# Editing a minibinder against Pseudomonas L-carnitine dehydrogenase

The target is L-carnitine dehydrogenase from Pseudomonas: MNNLLMTFETPIIEDWIDYNGHLRDAFYFLLFSYATDALMDKIGLDEKSRAISGHTLYTLEAHINYLLEAKLDDVVQVRTQLIDRDYKRLHIVHHLYRPEASQLLAASEQLLMNIDQRAGRSAPFAAQSEQQVNDLYNLHQGLARPEWCSRKIQIRK

The starting minibinder is: MRRGSFTIRFREIGEDQFEPEVKSTERVKEKLREAAEEFLEENGFREPLTPELLQRLLQYLFESERN

In silico complex, binder last:
Amino acid sequence: MNNLLMTFETPIIEDWIDYNGHLRDAFYFLLFSYATDALMDKIGLDEKSRAISGHTLYTLEAHINYLLEAKLDDVVQVRTQLIDRDYKRLHIVHHLYRPEASQLLAASEQLLMNIDQRAGRSAPFAAQSEQQVNDLYNLHQGLARPEWCSRKIQIRK
Amino acid sequence: MRRGSFTIRFREIGEDQFEPEVKSTERVKEKLREAAEEFLEENGFREPLTPELLQRLLQYLFESERN
Repeated sequence: MNNLLMTFETPIIEDWIDYNGHLRDAFYFLLFSYATDALMDKIGLDEKSRAISGHTLYTLEAHINYLLEAKLDDVVQVRTQLIDRDYKRLHIVHHLYRPEASQLLAASEQLLMNIDQRAGRSAPFAAQSEQQVNDLYNLHQGLARPEWCSRKIQIRK
Repeated sequence: MRRGSFTIRFREIGEDQFEPEVKSTERVKEKLREAAEEFLEENGFREPLTPELLQRLLQYLFESERN
């Protein structure tokens, strides 16, 4: 059963392709960054909540596996799995698919950290965010670990 | 069918203290890894990590790839 969050969907546009007609390597991160924004909206870090709490989410570690090229006008979709979390961090995997052909194009394993922007340092999730993160974790913890999830990125206890 | 990989990591070495690391396989353009390393050297890890730093890094990489 696909319980992963659908966090972004877009056609590949001309501004993102190189002279060979392929999505540029850096722009895979752009798509994943949009997906992270959507994740933030789902876990109590939407724009309004961030203005109230002063919190945001930083990317500390990102590993991307480039599997297949994306090309102009491909419709691609990001699906996000929460692998693990603690009181201030998330371990996630974003998957970039070409759904029409059931193809995985890339996967990015990331470690994200809650930041108090007013203090300029890490902080525990605010209570609302903590609850929504835990709800998402409960939804995802029974899922198989993704193939492209390394053992090098993790939340250390 | 893996065509390559790229890693950027702000490895935590103490409370809110981080050490940068950039790695790529040979099939990912070395230009991308070099650009990321150049950005990190210029901006250092003397600054707290911010969403703005990530956006600045991404913008820098985009501009580097535009030639």

All structures here are computed rather than measured, as is every verdict on whether an edit strengthens, weakens or maintains binding.

## Step 1: Phe10Tyr

The Phe10Tyr variant's affinity is estimated to be far lower than that of the parent sequence, here the starting design. Phe10, on the binder's first strand, makes a backbone hydrogen bond with target Leu60 and rests against that residue. Tyrosine adds only a hydroxyl, yet no reliable complex is predicted, which suggests that a polar group is unwelcome here. Phe10 stays.

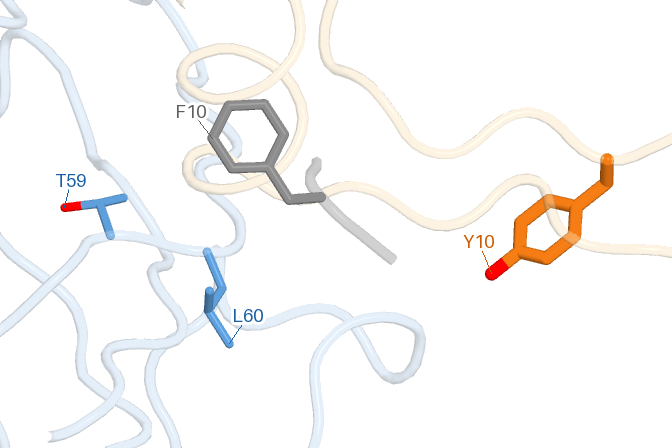
Phe10Tyr beside target Thr59 and Leu60, with the old side chain in gray, the new one in orange and target residues in blue. These views use one predicted model apiece and draw its polar contacts as dashes; the text follows the consensus of the predictions, so the two can differ.

## Step 2: Met1Arg

With Met1Arg, the binder is predicted to bind the target better. Methionine and arginine alike only graze target Leu67 from the binder's N-terminal loop, so the contacts don't explain the gain. Arg1 becomes part of the parent sequence.

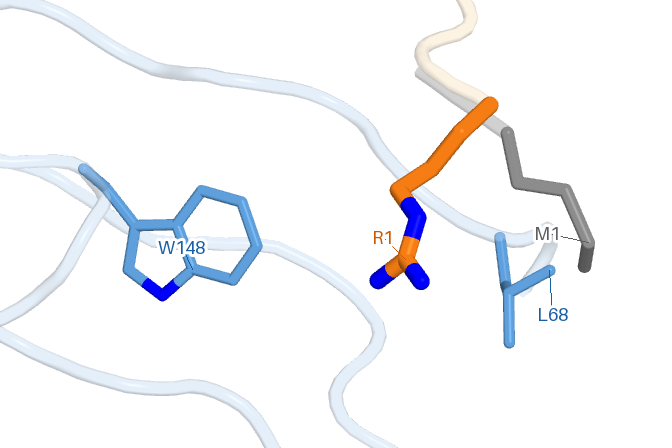
Met1Arg, shown with target Leu68 and Trp148.

## Step 3: Asp16Thr

Swapped into the parent sequence, Asp16Thr severely impairs predicted binding. Binder Asp16 sits in a loop and only brushes target Arg121 and Ser122, although it hydrogen-bonds to Ser122 in the starting model. The threonine variant cannot be placed with confidence. Perhaps the negative charge near Arg121 matters, or a beta-branched residue distorts the loop. The edit is dropped.

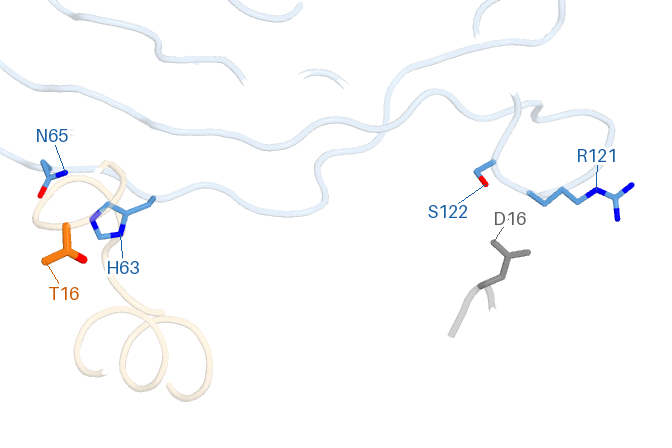
Asp16Thr with target His63, Asn65, Arg121 and Ser122.

## Step 4: Leu54Ala/Leu57Pro

Modelled binding under Leu54Ala/Leu57Pro is greatly impaired. Both positions lie in the binder's second helix, where Leu54 leans on target Phe29 and Leu57 has no lasting target contact. The variant has no convincing bound arrangement. Alanine removes hydrophobic surface and proline tends to break helices, so either could be responsible. Both leucines stay.

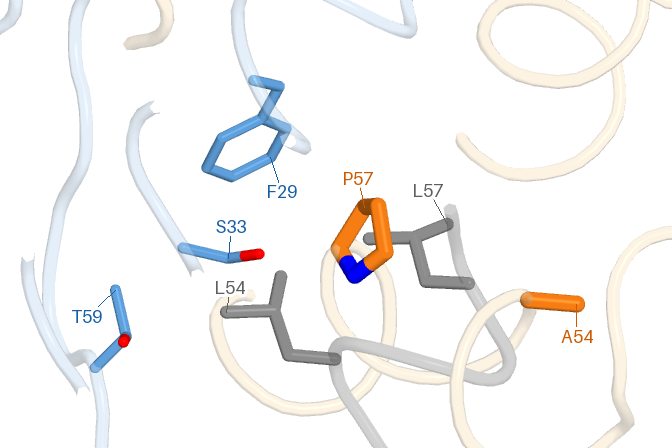
Leu54Ala/Leu57Pro with target Phe29, Ser33 and Thr59.

## Step 5: Leu58Ile

The estimated affinity of Leu58Ile is higher than that of the parent sequence. This residue on the binder's second helix nestles against target Phe29 and Leu30 both before and after the edit. Since the partners and side-chain size are unchanged, isoleucine's branching may simply fit this hydrophobic patch better. Ile58 is carried forward.

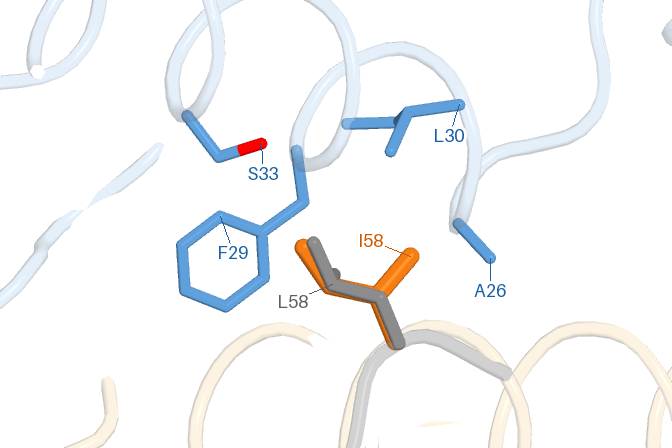
Leu58Ile alongside target Ala26, Phe29, Leu30 and Ser33.

## Step 6: Gln55Arg

If Gln55Arg is made, the binder is expected to bind about equally well. Gln55, on the binder's second helix, hydrogen-bonds to target Ser33. Arginine keeps that bond, lies against target Ser33 and Tyr34, and forms a salt bridge with target Asp37. The cost of desolvating and ordering a long charged side chain may cancel what those contacts add. The parent sequence is unchanged.

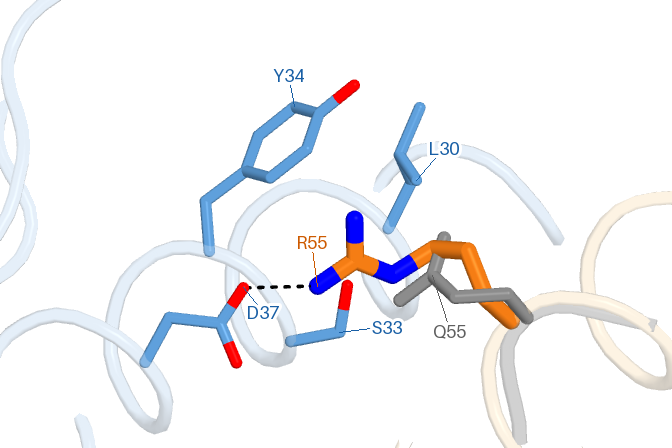
Gln55Arg with target Leu30, Ser33, Tyr34 and Asp37.

## Step 7: Ile58Leu/Glu65Asp

Introducing Ile58Leu/Glu65Asp sharply reduces computed binding. On the binder's second helix, residue 58 leaves target Phe29 and Leu30 for Thr59. Binder Glu65 lies against target Arg24 and Asp25 and hydrogen-bonds to the backbone of Asp25 and Ala26. The shorter Asp65 engages Arg24 and Ala26 but loses Asp25.

The whole binder shifts. Its Pro48 leaves target Tyr58 and Leu60, and its Leu49 loses a backbone bond to target Thr59, while binder Leu32, Pro51 and Glu52 pick up target Ala26, Ile115 and Tyr58, respectively. Undoing step 5 probably accounts for some of the loss, but Glu65Asp is not tested alone on this parent sequence. Neither edit is kept.

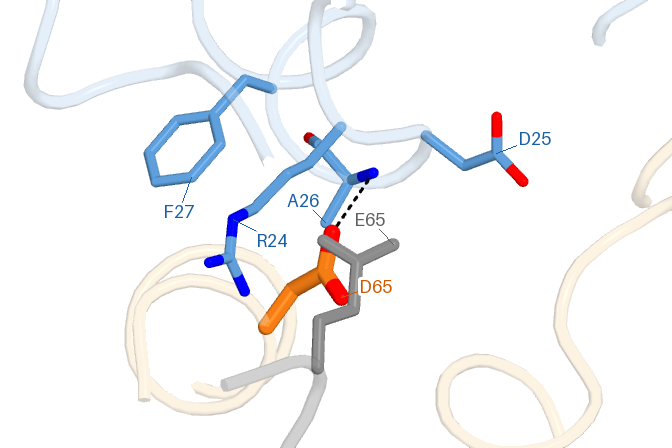
Glu65Asp with target Arg24, Asp25, Ala26 and Phe27.

## Step 8: Arg9Gln

Binding under Arg9Gln is predicted to be much weaker. Arg9, on the binder's first strand, lies along target Glu61 and forms a salt bridge with it. Glutamine is polar but uncharged, and the variant yields no trustworthy complex. The likely lesson is that this charge pair helps hold the strand in place. Arg9 remains.

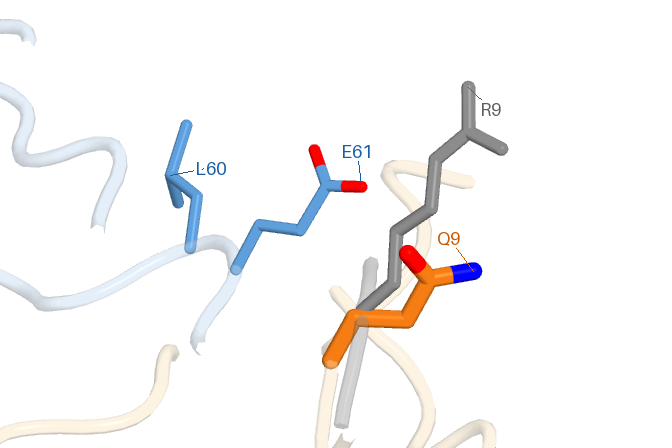
Arg9Gln beside target Leu60 and Glu61.

## Step 9: Ile8Thr

Affinity for the target is estimated to be far lower with Ile8Thr than with the parent sequence. Binder Ile8 pairs its backbone with target Ala62 while its side chain meets target Phe29. With threonine, the binder's placement becomes uncertain. Threonine is also beta-branched and suits strands, so the trouble is probably its smaller, more polar side chain. The edit is discarded.

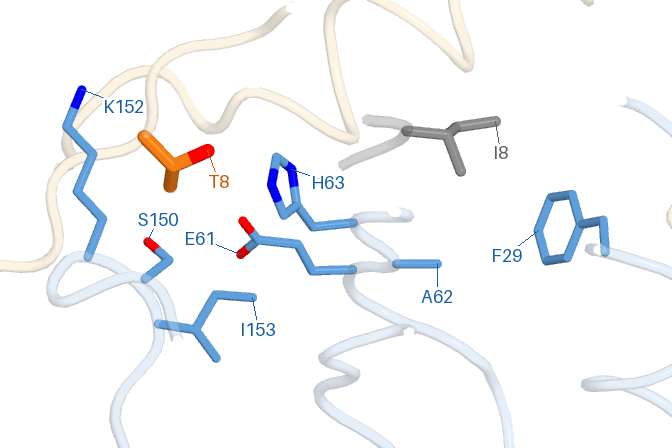
Ile8Thr with target residues including Phe29, Glu61, Ala62 and His63.

## Step 10: Phe10Met

With Phe10Met, the binder is expected to bind worse. Methionine preserves the first strand's backbone bond to target Leu60, though elsewhere binder Gln55 loses its hydrogen bond to target Ser33. A flexible hydrophobic chain seems enough to keep the strand paired, but may fill the space less well than a ring. The parent sequence keeps phenylalanine.

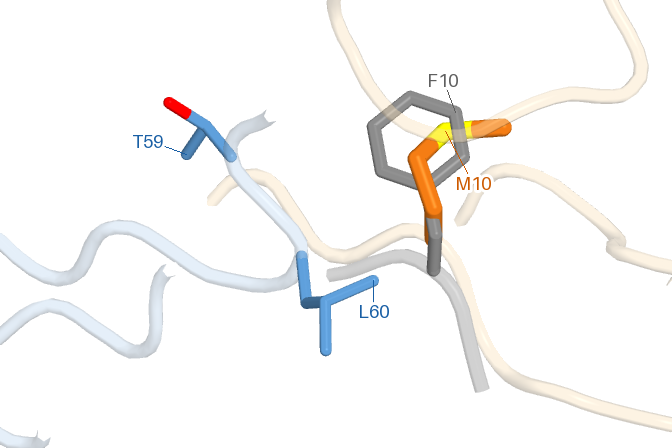
Phe10Met next to target Thr59 and Leu60.

## Step 11: Leu49Val

Placed in the parent sequence, Leu49Val greatly weakens modelled binding. Leu49, in the loop before the binder's second helix, makes a backbone hydrogen bond with target Thr59, whereas valine holds no stable target contact. Binder Pro48, Leu54 and Gln55 also lose target Leu60, Phe29 and Ser33, respectively, although binder Asp16 gains contacts with target Arg121 and Ser122.

Valine branches right beside the backbone, so it may reshape the loop and unseat the neighbouring helix. Leu49 is retained.

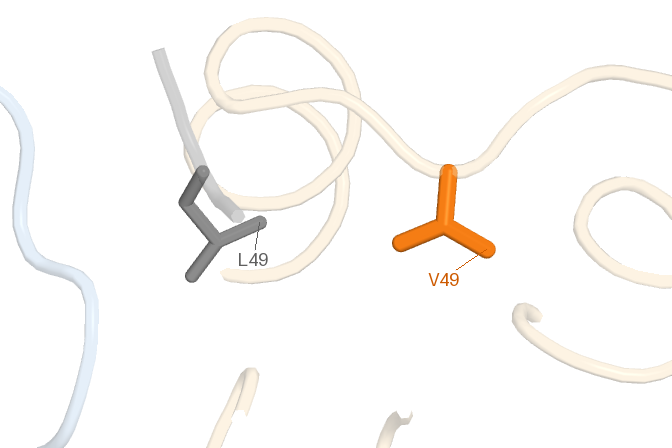
A close view of Leu49Val on the binder.

## Step 12: Phe10Ile

Predicted binding under Phe10Ile is impaired. Isoleucine keeps the backbone bond to target Leu60 and also presses against that residue, which binder Phe10 does not do in the current parent's model. The contacts therefore don't explain the loss, though a preference for the flat ring would fit the methionine result too. The edit is not adopted.

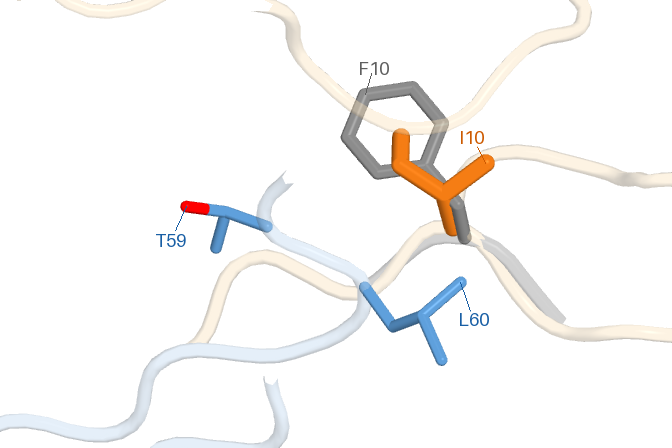
Phe10Ile with target Thr59 and Leu60.

## Step 13: Phe10Arg

The Phe10Arg variant's estimated affinity falls far below that of the parent sequence. Where binder Phe10 pairs with the backbone of target Leu60, arginine leaves no dependable bound structure to inspect. Together with the tyrosine, methionine and isoleucine results, this suggests that other nonpolar shapes cost something here, while polar or charged groups cost much more. Phe10 stays.

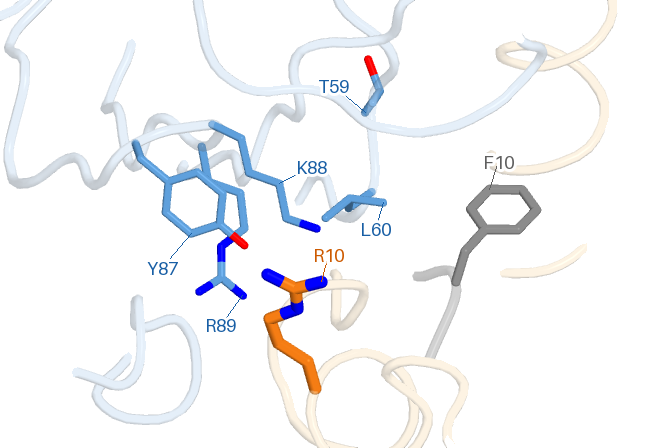
Phe10Arg with target Thr59, Leu60, Tyr87, Lys88 and Arg89.

## Step 14: Ser5Ile

If Ser5Ile is made, the binder is predicted to bind far worse. Ser5, on the binder's first strand, only skims target His63 through Tyr66, and the isoleucine variant finds no well-defined placement. Such light contacts don't settle the cause, but extra bulk may crowd the strand pairing, or the hydroxyl may matter. Serine is kept.

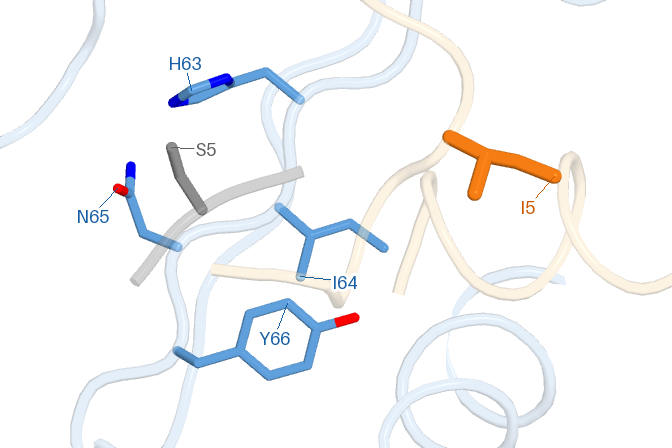
Ser5Ile alongside target His63, Ile64, Asn65 and Tyr66.

## Step 15: Thr50Ser/Gln55Arg

Swapped into the parent sequence, Thr50Ser/Gln55Arg boosts predicted binding. Binder loop residue 50 rests on target Tyr58 as either threonine or serine. Binder Arg55 again keeps the hydrogen bond to target Ser33, adding packing against Ser33 and Tyr34 and a salt bridge to Asp37.

Gln55Arg alone is about neutral on this same parent sequence in step 6, so the gain appears to need Ser50, by itself or together with the arginine. Losing a methyl group might let the loop settle more comfortably. Both edits are carried forward.

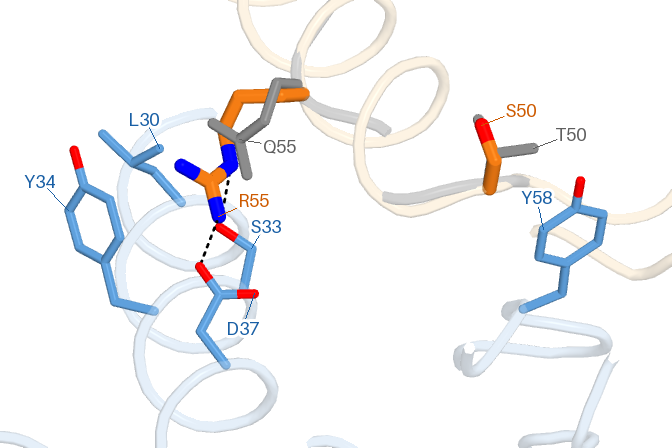
Thr50Ser/Gln55Arg with target Leu30, Ser33, Tyr34, Asp37 and Tyr58.

## Step 16: Ile8Lys

Computed binding under Ile8Lys is severely impaired. Binder Ile8 touches target Phe29 and pairs with the backbone of target Ala62, while the lysine variant gives no credible complex. As with threonine, the likely problem is a polar group at a position that calls for hydrophobic packing. Ile8 remains.

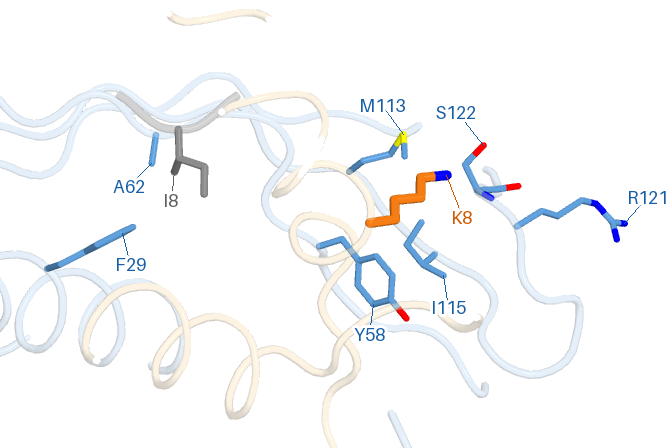
Ile8Lys with target residues including Phe29, Tyr58, Ala62 and Met113.

## The resulting design and what the target wants

The best design overall carries Met1Arg/Thr50Ser/Gln55Arg/Leu58Ile and is predicted to bind far better than the start, with a confidently modelled interface.

Its sequence is: RRRGSFTIRFREIGEDQFEPEVKSTERVKEKLREAAEEFLEENGFREPLSPELLRRLIQYLFESERN

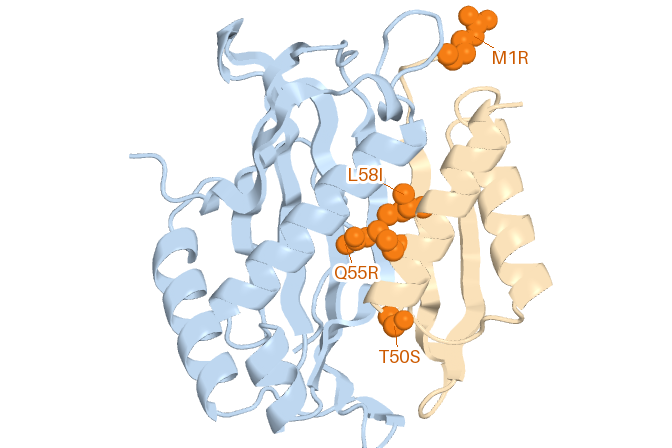
The whole final complex, with the target in pale blue, the binder in pale orange and side chains that differ from the start as orange spheres.

The predictions favor a binder that lays a strand along target Leu60 to Tyr66, with backbone hydrogen bonds from binder Gly4, Phe6, Ile8 and Phe10. Side chains matter even in this backbone pairing. On the binder, the preferred set is a small serine at 5, hydrophobic residues at 6 and 8 against target Phe29, arginine at 9 opposite target Glu61, and phenylalanine at 10.

They also favor a binder helix covering target Arg24 to Asp37. Binder Leu54 and Ile58 supply hydrophobic contact around target Phe29, with isoleucine preferred over leucine at 58. Binder Phe62 meets target Phe27, and binder Glu65 reaches the backbone of target Asp25. In the preceding loop, binder Leu49 bonds to the backbone of target Thr59. Binder Ser50 and Arg55 are favored as a pair, facing target Tyr58 and Asp37, and binder Arg1 helps for no evident structural reason.

The predictions argue against polar or charged side chains at binder positions 8 and 10, glutamine at 9, and the beta-branched replacements tried at 5, 16 and 49. The combinations Leu54Ala/Leu57Pro and Ile58Leu/Glu65Asp are also disfavored. An added contact does not guarantee better predicted binding, and a residue that hardly meets the target is not necessarily free to change.